A site made of an exposed strand beside a group of helices poses a mixed chemical problem: backbone groups need hydrogen-bond partners, while nonpolar side chains lie among charged ones that are costly to bury. The target here, an OmpR/PhoB-type domain-containing protein from Acetobacteraceae, presented such a surface to a nanobody.

Target sequence: MSVMQDEIYRVGKLSLDIGRHVLSGPRGEVLLAPVPFRIMEKLMRREGVIQSQDAITQAIWSDPDDEPDDPGRVIREKISKLRGLICLIGTDGRGRVEIRNERECGYYVSVRKQG

Starting nanobody sequence: QVQLQESGGGLVQPGSSLRLSCAASGFTFRFYDMHWVRQAPGKGPEWVSIILAYTGKTNYATSVKGRFSISRDNPSKTLYLQMNSLRPEDSAVYYCARGIIAVDDDNNVYSIIDYRGQGTQVTVSS

A model of the two together, with the target as the first chain:
Amino acid sequence: MSVMQDEIYRVGKLSLDIGRHVLSGPRGEVLLAPVPFRIMEKLMRREGVIQSQDAITQAIWSDPDDEPDDPGRVIREKISKLRGLICLIGTDGRGRVEIRNERECGYYVSVRKQG
Amino acid sequence: QVQLQESGGGLVQPGSSLRLSCAASGFTFRFYDMHWVRQAPGKGPEWVSIILAYTGKTNYATSVKGRFSISRDNPSKTLYLQMNSLRPEDSAVYYCARGIIAVDDDNNVYSIIDYRGQGTQVTVSS
Repeated sequence: MSVMQDEIYRVGKLSLDIGRHVLSGPRGEVLLAPVPFRIMEKLMRREGVIQSQDAITQAIWSDPDDEPDDPGRVIREKISKLRGLICLIGTDGRGRVEIRNERECGYYVSVRKQG
Repeated sequence: QVQLQESGGGLVQPGSSLRLSCAASGFTFRFYDMHWVRQAPGKGPEWVSIILAYTGKTNYATSVKGRFSISRDNPSKTLYLQMNSLRPEDSAVYYCARGIIAVDDDNNVYSIIDYRGQGTQVTVSS
């Protein structure tokens, strides 16, 4: 019996292939290294659910010996890069997937509604 | 299903020119970086050139810079490599390859190859 590595998280028109670490959208794909992958995995597992900095930190660095001195700064830098990549491979306007920051609470992914 | 089909290879004399083509299907061509890679007998693969999806910027291996020119035609989903001033050391199987964006843990962004075609043979002999 073979092991199936086909788990896909979907938010809007983005998909994250858990086995391949590939984030896909209508305009391209991105292979994510482990840190940005764990961030997207945590956020895309549950659309709209706020993930605290501590929850994201634990998803990335489960071994405390691997945790950086300022995990919040690393997370902010990775999220800034991920937002740019999502803009590049995703769709514009209505249906655009965004990483949102709820001030003092954390990050979540949502799908833009027309404004 | 991603498919890449190279053509245009052949046997030519040193100093000649040759133009390779690659027909792409199974994906939205204009959204992906495209590469040429070559492999000479008994040697490992050698990256040759890239053309970026969005900016159209190109780059080349030092060994071919100034002699080779990569281009693409997005409406026809075709990638090209114009090879001028060919030398015997350019003899190889040339592969068209699709690139995807990769980001590392230091936030560096790369284009990496995820699919290659079957290749076309180029032989430059005196």

Residues are numbered sequentially along each chain, not by an antibody scheme. On the target, the site included a loop bearing Pro26 and Arg27, a strand from Gly28 to Leu32, and helical residues such as Val35, Pro36, Lys78, Lys81, Leu85 and Leu88.

All structures, and every gain, loss or lack of change, were computed rather than measured. Each variant carried one replacement in the nanobody and was compared with the reference, the best design up to that point.

## Glutamine in place of Phe31

Glutamine in place of Phe31, in CDR1, was predicted to be damaging. The phenylalanine ring had rested against target Pro26 and Arg27. The variant could not be placed reliably on the target, so the loss of that nonpolar contact was only a plausible explanation. The starting design remained the reference.

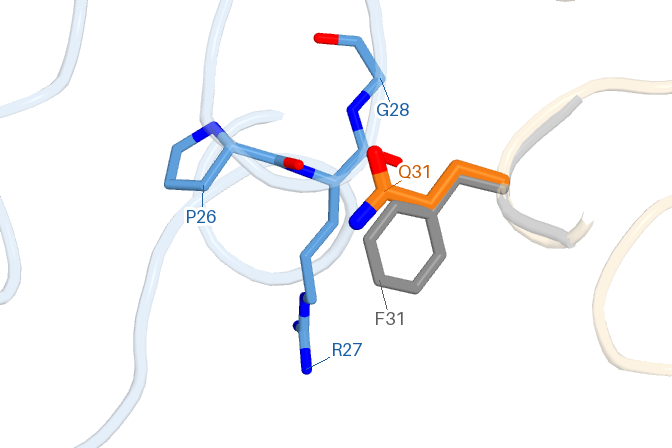
Glutamine (orange) in place of Phe31 (gray), with the variant laid onto the reference pose beside target Pro26, Arg27 and Gly28 (blue). Here and below, any dashes link polar atoms that lie close in one sampled model; the text goes by what most predictions agree on, which may be fewer bonds.

## Valine in place of Ile112

In CDR3, valine in place of Ile112 was predicted to be strongly advantageous, and this variant became the reference. Isoleucine had packed against target Leu31, which the shorter valine only grazed. Nanobody Ile101 also lost its contact with target Leu88. These reduced contacts did not explain the large gain.

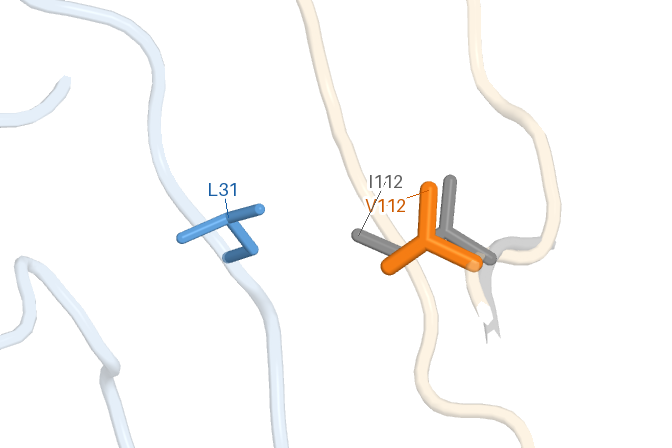
Valine in place of Ile112, beside target Leu31.

## Leucine in place of Val103

Leucine in place of Val103 was predicted to be advantageous and was carried forward with Val112. This CDR3 residue kept its backbone hydrogen bonds to target Leu31 and Ala33 and its packing against Leu32, Pro36 and Leu85. The longer side chain also reached target Lys81 and Leu82. Better filling of this largely nonpolar pocket probably outweighed the contact lost between nanobody Ala102 and target Leu31.

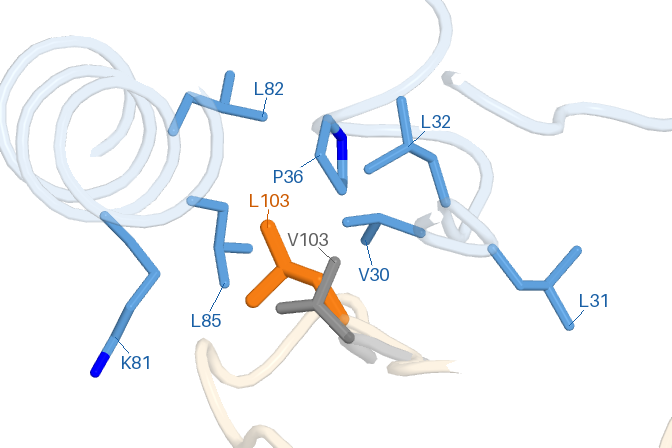
Leucine in place of Val103, among target Leu32, Pro36, Lys81, Leu82 and Leu85.

## Glutamate in place of Leu52

Glutamate in place of Leu52, in CDR2, was predicted to be tolerated, with essentially no change. Neither side chain made a persistent contact with the target, which may be why the added charge mattered little. The reference kept leucine.

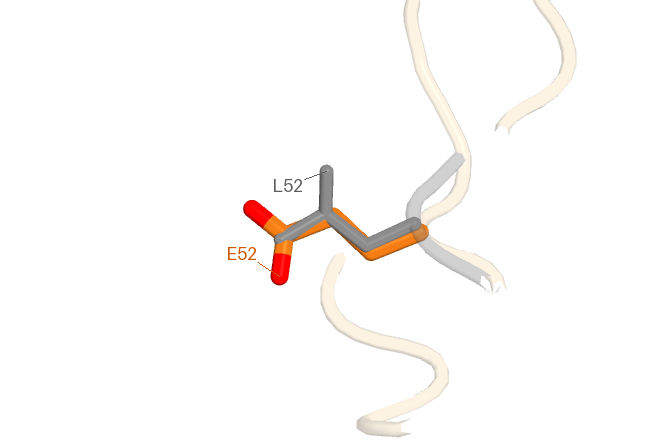
Glutamate in place of Leu52, with no target residue near enough to be drawn.

## Threonine in place of Asp105

A strongly damaging effect was predicted for threonine in place of Asp105, and it was not adopted. This CDR3 aspartate had lain against target Val35 and hydrogen-bonded to its backbone, a suitable role for a carboxylate near the start of a helix. Threonine retained only the bond from its own backbone to target Lys78.

Elsewhere, the salt bridge from nanobody Arg98 to target Glu29 disappeared, and nanobody Asp114 no longer sat near that glutamate. Nanobody Phe31 gained contact with target Gly28, and nanobody Tyr32 a hydrogen bond to Glu29, but these apparently did not compensate.

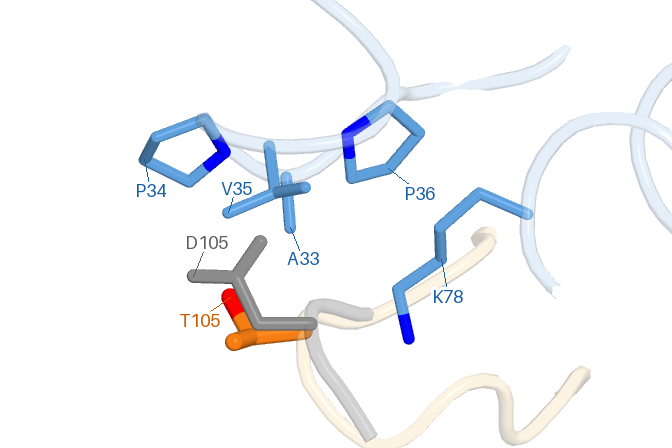
Threonine in place of Asp105, near target Pro34, Val35, Pro36 and Lys78.

## Asparagine in place of Thr28

Asparagine in place of Thr28, in CDR1, was predicted to be advantageous. Neither residue engaged the target consistently, so the contacts offered no reason for the improvement. Asn28 joined Leu103 and Val112 in the reference.

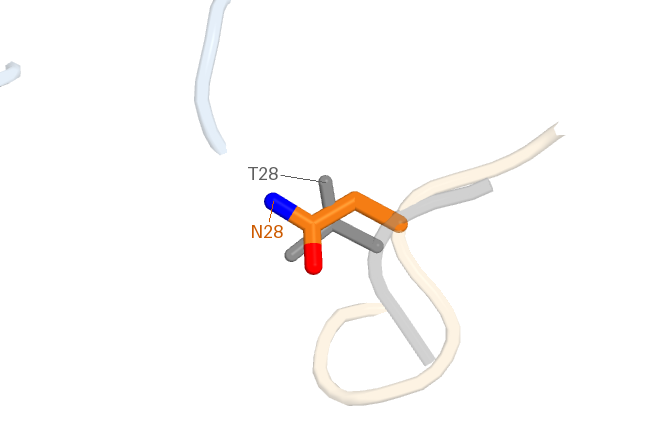
Asparagine in place of Thr28, with no target residue close enough to show.

## Valine in place of Ile101

The variant with valine in place of Ile101 was set aside, as the replacement was predicted to be damaging. In the reference, this CDR3 isoleucine paired its backbone with target Glu29 and Leu31 and packed against Val30 and Leu85. Valine lost the Leu85 contact and the Glu29 hydrogen bond, although nanobody Ala102 regained contact with target Leu31. Isoleucine's extra carbon may have steadied the strand pairing by reaching the neighbouring helix.

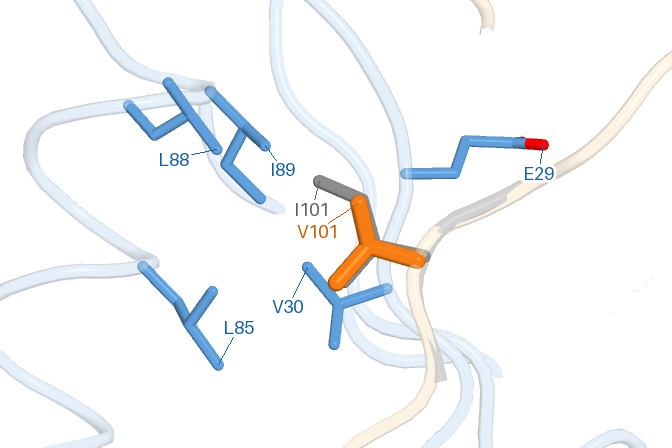
Valine in place of Ile101, with target Glu29, Val30, Leu85 and Leu88.

## Tryptophan in place of Tyr54

In CDR2, tryptophan in place of Tyr54 was predicted to be tolerated, leaving the reference unchanged. Tyrosine had hydrogen-bonded to the backbone of target Arg27 and leaned on Leu88. Tryptophan kept the Leu88 contact and traded the hydrogen bond for packing against Arg27, apparently an even exchange.

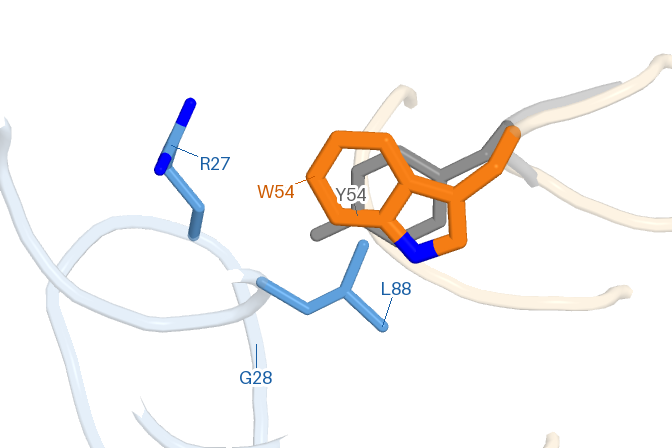
Tryptophan in place of Tyr54, beside target Arg27, Gly28 and Leu88.

## Aspartate in place of Arg98

Aspartate in place of Arg98, at the base of CDR3, was predicted to be strongly damaging and was not kept. Arginine had formed a salt bridge with target Glu29. The variant's binding geometry was too uncertain to assign new contacts, but reversing the charge presumably turned an attraction into a repulsion.

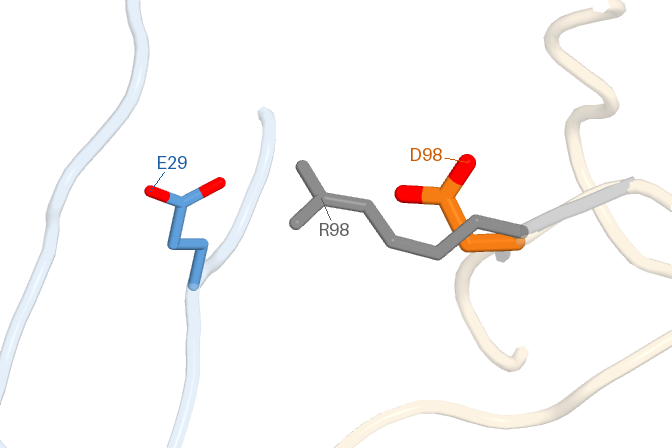
Aspartate in place of Arg98, with the variant laid onto the reference pose near target Glu29.

## Phenylalanine in place of Leu103

Phenylalanine in place of Leu103 was predicted to be tolerated without clear benefit, so leucine stayed. The ring preserved leucine's contacts and added one with target Lys78, while nanobody Asn107 lost its hydrogen bond to the backbone of target Glu77. The pocket seemed to accept a larger nonpolar group, perhaps at some cost further along CDR3.

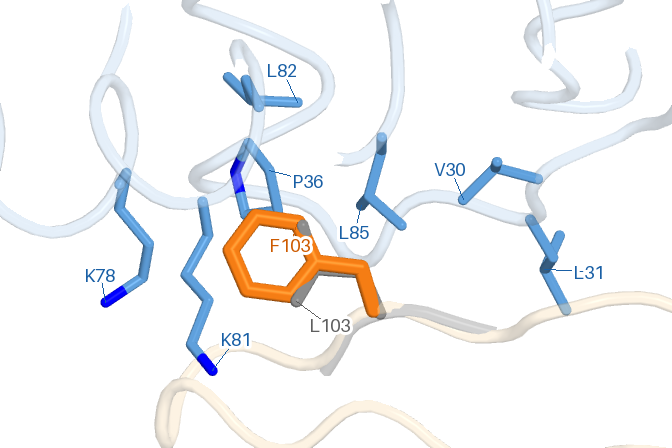
Phenylalanine in place of Leu103, among target Pro36, Lys78, Lys81, Leu82 and Leu85.

## Asparagine in place of Tyr54

A neutral effect was predicted for asparagine in place of Tyr54, and the reference retained tyrosine. The smaller residue lost the hydrogen bond to target Arg27 and scarcely reached Leu88, while nanobody Asn107 gained a hydrogen bond to target Lys78. Taken with the tryptophan variant, this suggested that neither tyrosine's hydrogen bond nor an aromatic ring was essential here.

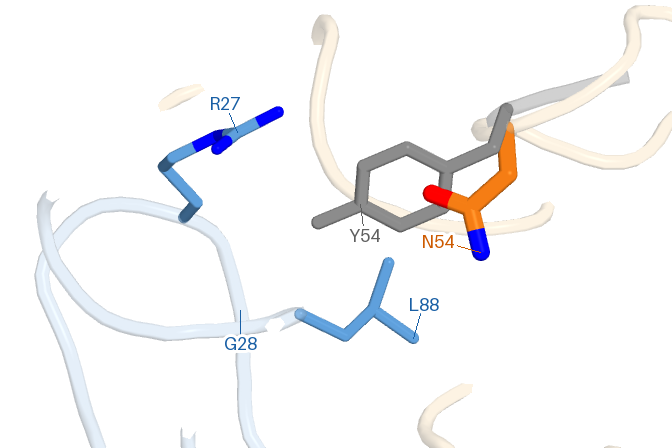
Asparagine in place of Tyr54, beside target Arg27, Gly28 and Leu88.

## Asparagine in place of Ile100

Asparagine in place of Ile100, in CDR3, was predicted to be severely damaging and was discarded. Isoleucine had lain across target Glu29 and Leu31. Asparagine still touched Glu29 and added a hydrogen bond to it, but left Leu31, which nanobody Ala102 now contacted.

Target Glu29 meanwhile lost its packing with nanobody Tyr32, its salt bridge with Arg98 and its backbone bond with Ile101. The new polar contact thus appeared to displace a more valuable arrangement.

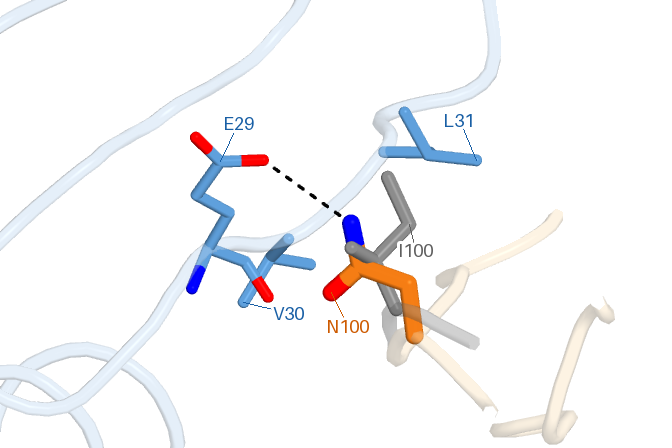
Asparagine in place of Ile100, alongside target Glu29, Val30 and Leu31.

## Glutamine in place of Leu103

For glutamine in place of Leu103, the predicted effect was strongly damaging, and leucine was retained. The backbone hydrogen bonds survived, as did packing against target Pro36 and Leu85, but contacts with Leu32, Lys81 and Leu82 vanished. Nanobody Asp105 stopped packing against target Val35, nanobody Asn107 switched its hydrogen bond from target Glu77 to Lys78, and nanobody Ala102 regained target Leu31. A polar amide probably suited this pocket poorly compared with the nonpolar residues tried there.

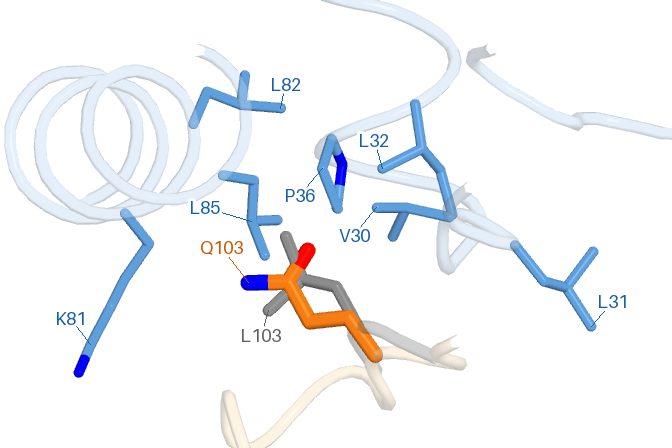
Glutamine in place of Leu103, among target Leu32, Pro36, Lys81, Leu82 and Leu85.

## Valine in place of Phe31

Valine in place of Phe31 was predicted to be damaging and was not carried forward. It touched target Arg27 and Gly28 but no longer Pro26, and nanobody Ile100 lost its packing against target Glu29. Since glutamine had also fared worse, the position seemed to benefit from a broad ring able to reach the proline, beyond nonpolar character alone.

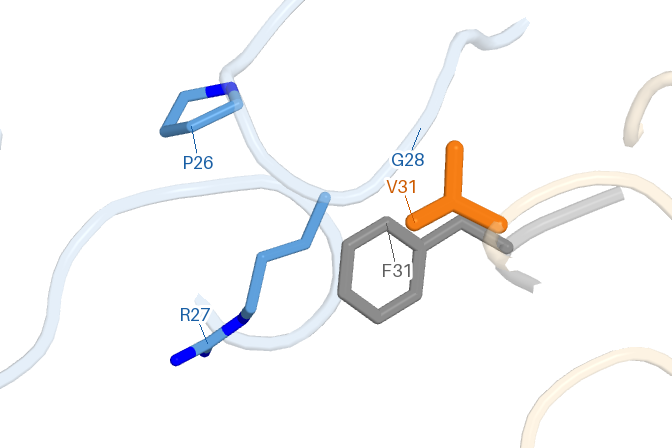
Valine in place of Phe31, beside target Pro26, Arg27 and Gly28.

## Proline in place of Tyr32

In CDR1, proline in place of Tyr32 was predicted to be strongly damaging, so the reference stood. Tyrosine had packed against target Glu29, whereas proline made no lasting target contact. That glutamate also lost its salt bridge with nanobody Arg98, its backbone bond with Ile101 and its proximity to Asp114, while nanobody Ala102 regained target Leu31. Either removal of the ring or proline's constrained backbone could have unsettled this region.

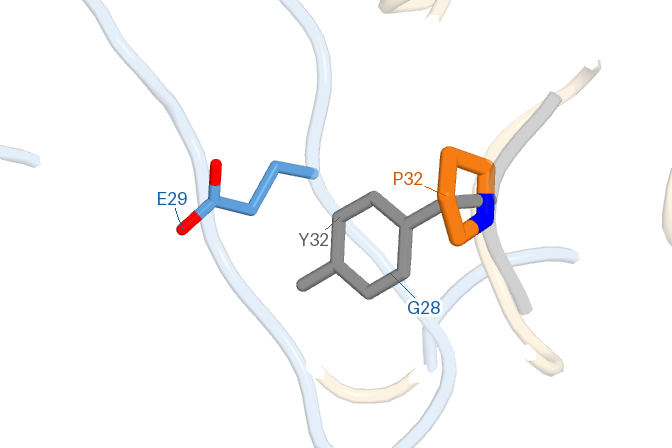
Proline in place of Tyr32, near target Gly28 and Glu29.

## Leucine in place of Asp114

Leucine in place of Asp114, in CDR3, was predicted to be strongly damaging, and aspartate was kept. The aspartate had sat close to the like charge of target Glu29. Leucine removed that apparent repulsion but did not engage the target, and the backbone bond between nanobody Ile101 and target Glu29 was lost. Asp114 may have helped to shape CDR3, although its target contacts did not establish this.

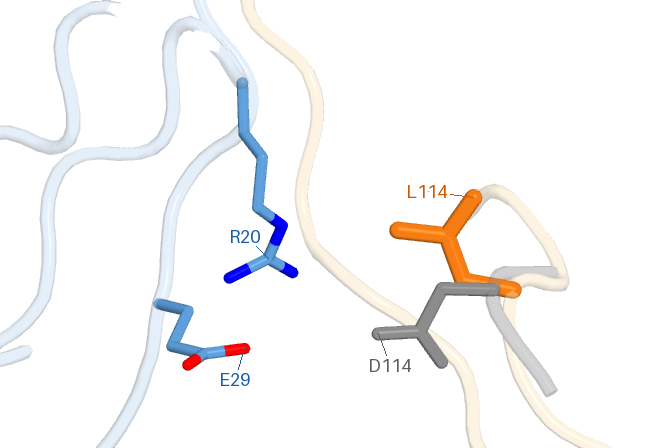
Leucine in place of Asp114, near target Arg20 and Glu29.

## The resulting design and the target's preferences

The best design carried asparagine in place of Thr28, leucine in place of Val103 and valine in place of Ile112. Together these were predicted to be strongly advantageous relative to the start, and the interface was modelled with confidence.

Final nanobody sequence: QVQLQESGGGLVQPGSSLRLSCAASGFNFRFYDMHWVRQAPGKGPEWVSIILAYTGKTNYATSVKGRFSISRDNPSKTLYLQMNSLRPEDSAVYYCARGIIALDDDNNVYSVIDYRGQGTQVTVSS

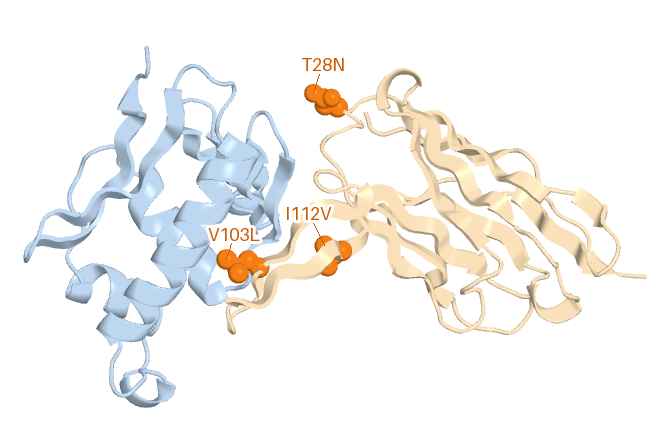
The whole final complex, with the target pale blue, the nanobody pale orange and the side chains that differ from the start as orange spheres.

The predictions favored a binder whose CDR3 paired with the target backbone at Glu29, Leu31 and Ala33 while extending nonpolar side chains toward the helices. Nanobody positions 101 and 103 did both jobs. Isoleucine was preferred to valine at 101, and leucine or phenylalanine served best at 103. On the flanks, the predictions favored nanobody Phe31 against the target loop and nanobody Asp105 at the backbone of target Val35.

Around target Glu29, the preferred nanobody residues were aromatic Tyr32, positively charged Arg98, nonpolar Ile100 and, despite its charge, Asp114. Nanobody positions 52 and 54 accepted the replacements tried, while Asn28 and Val112 were favored for reasons the contacts did not reveal. The predictions argued against polar amides at 31, 100 and 103, charge reversal at 98, proline at 32, and replacements that cost target Glu29 its salt bridge or backbone pairing.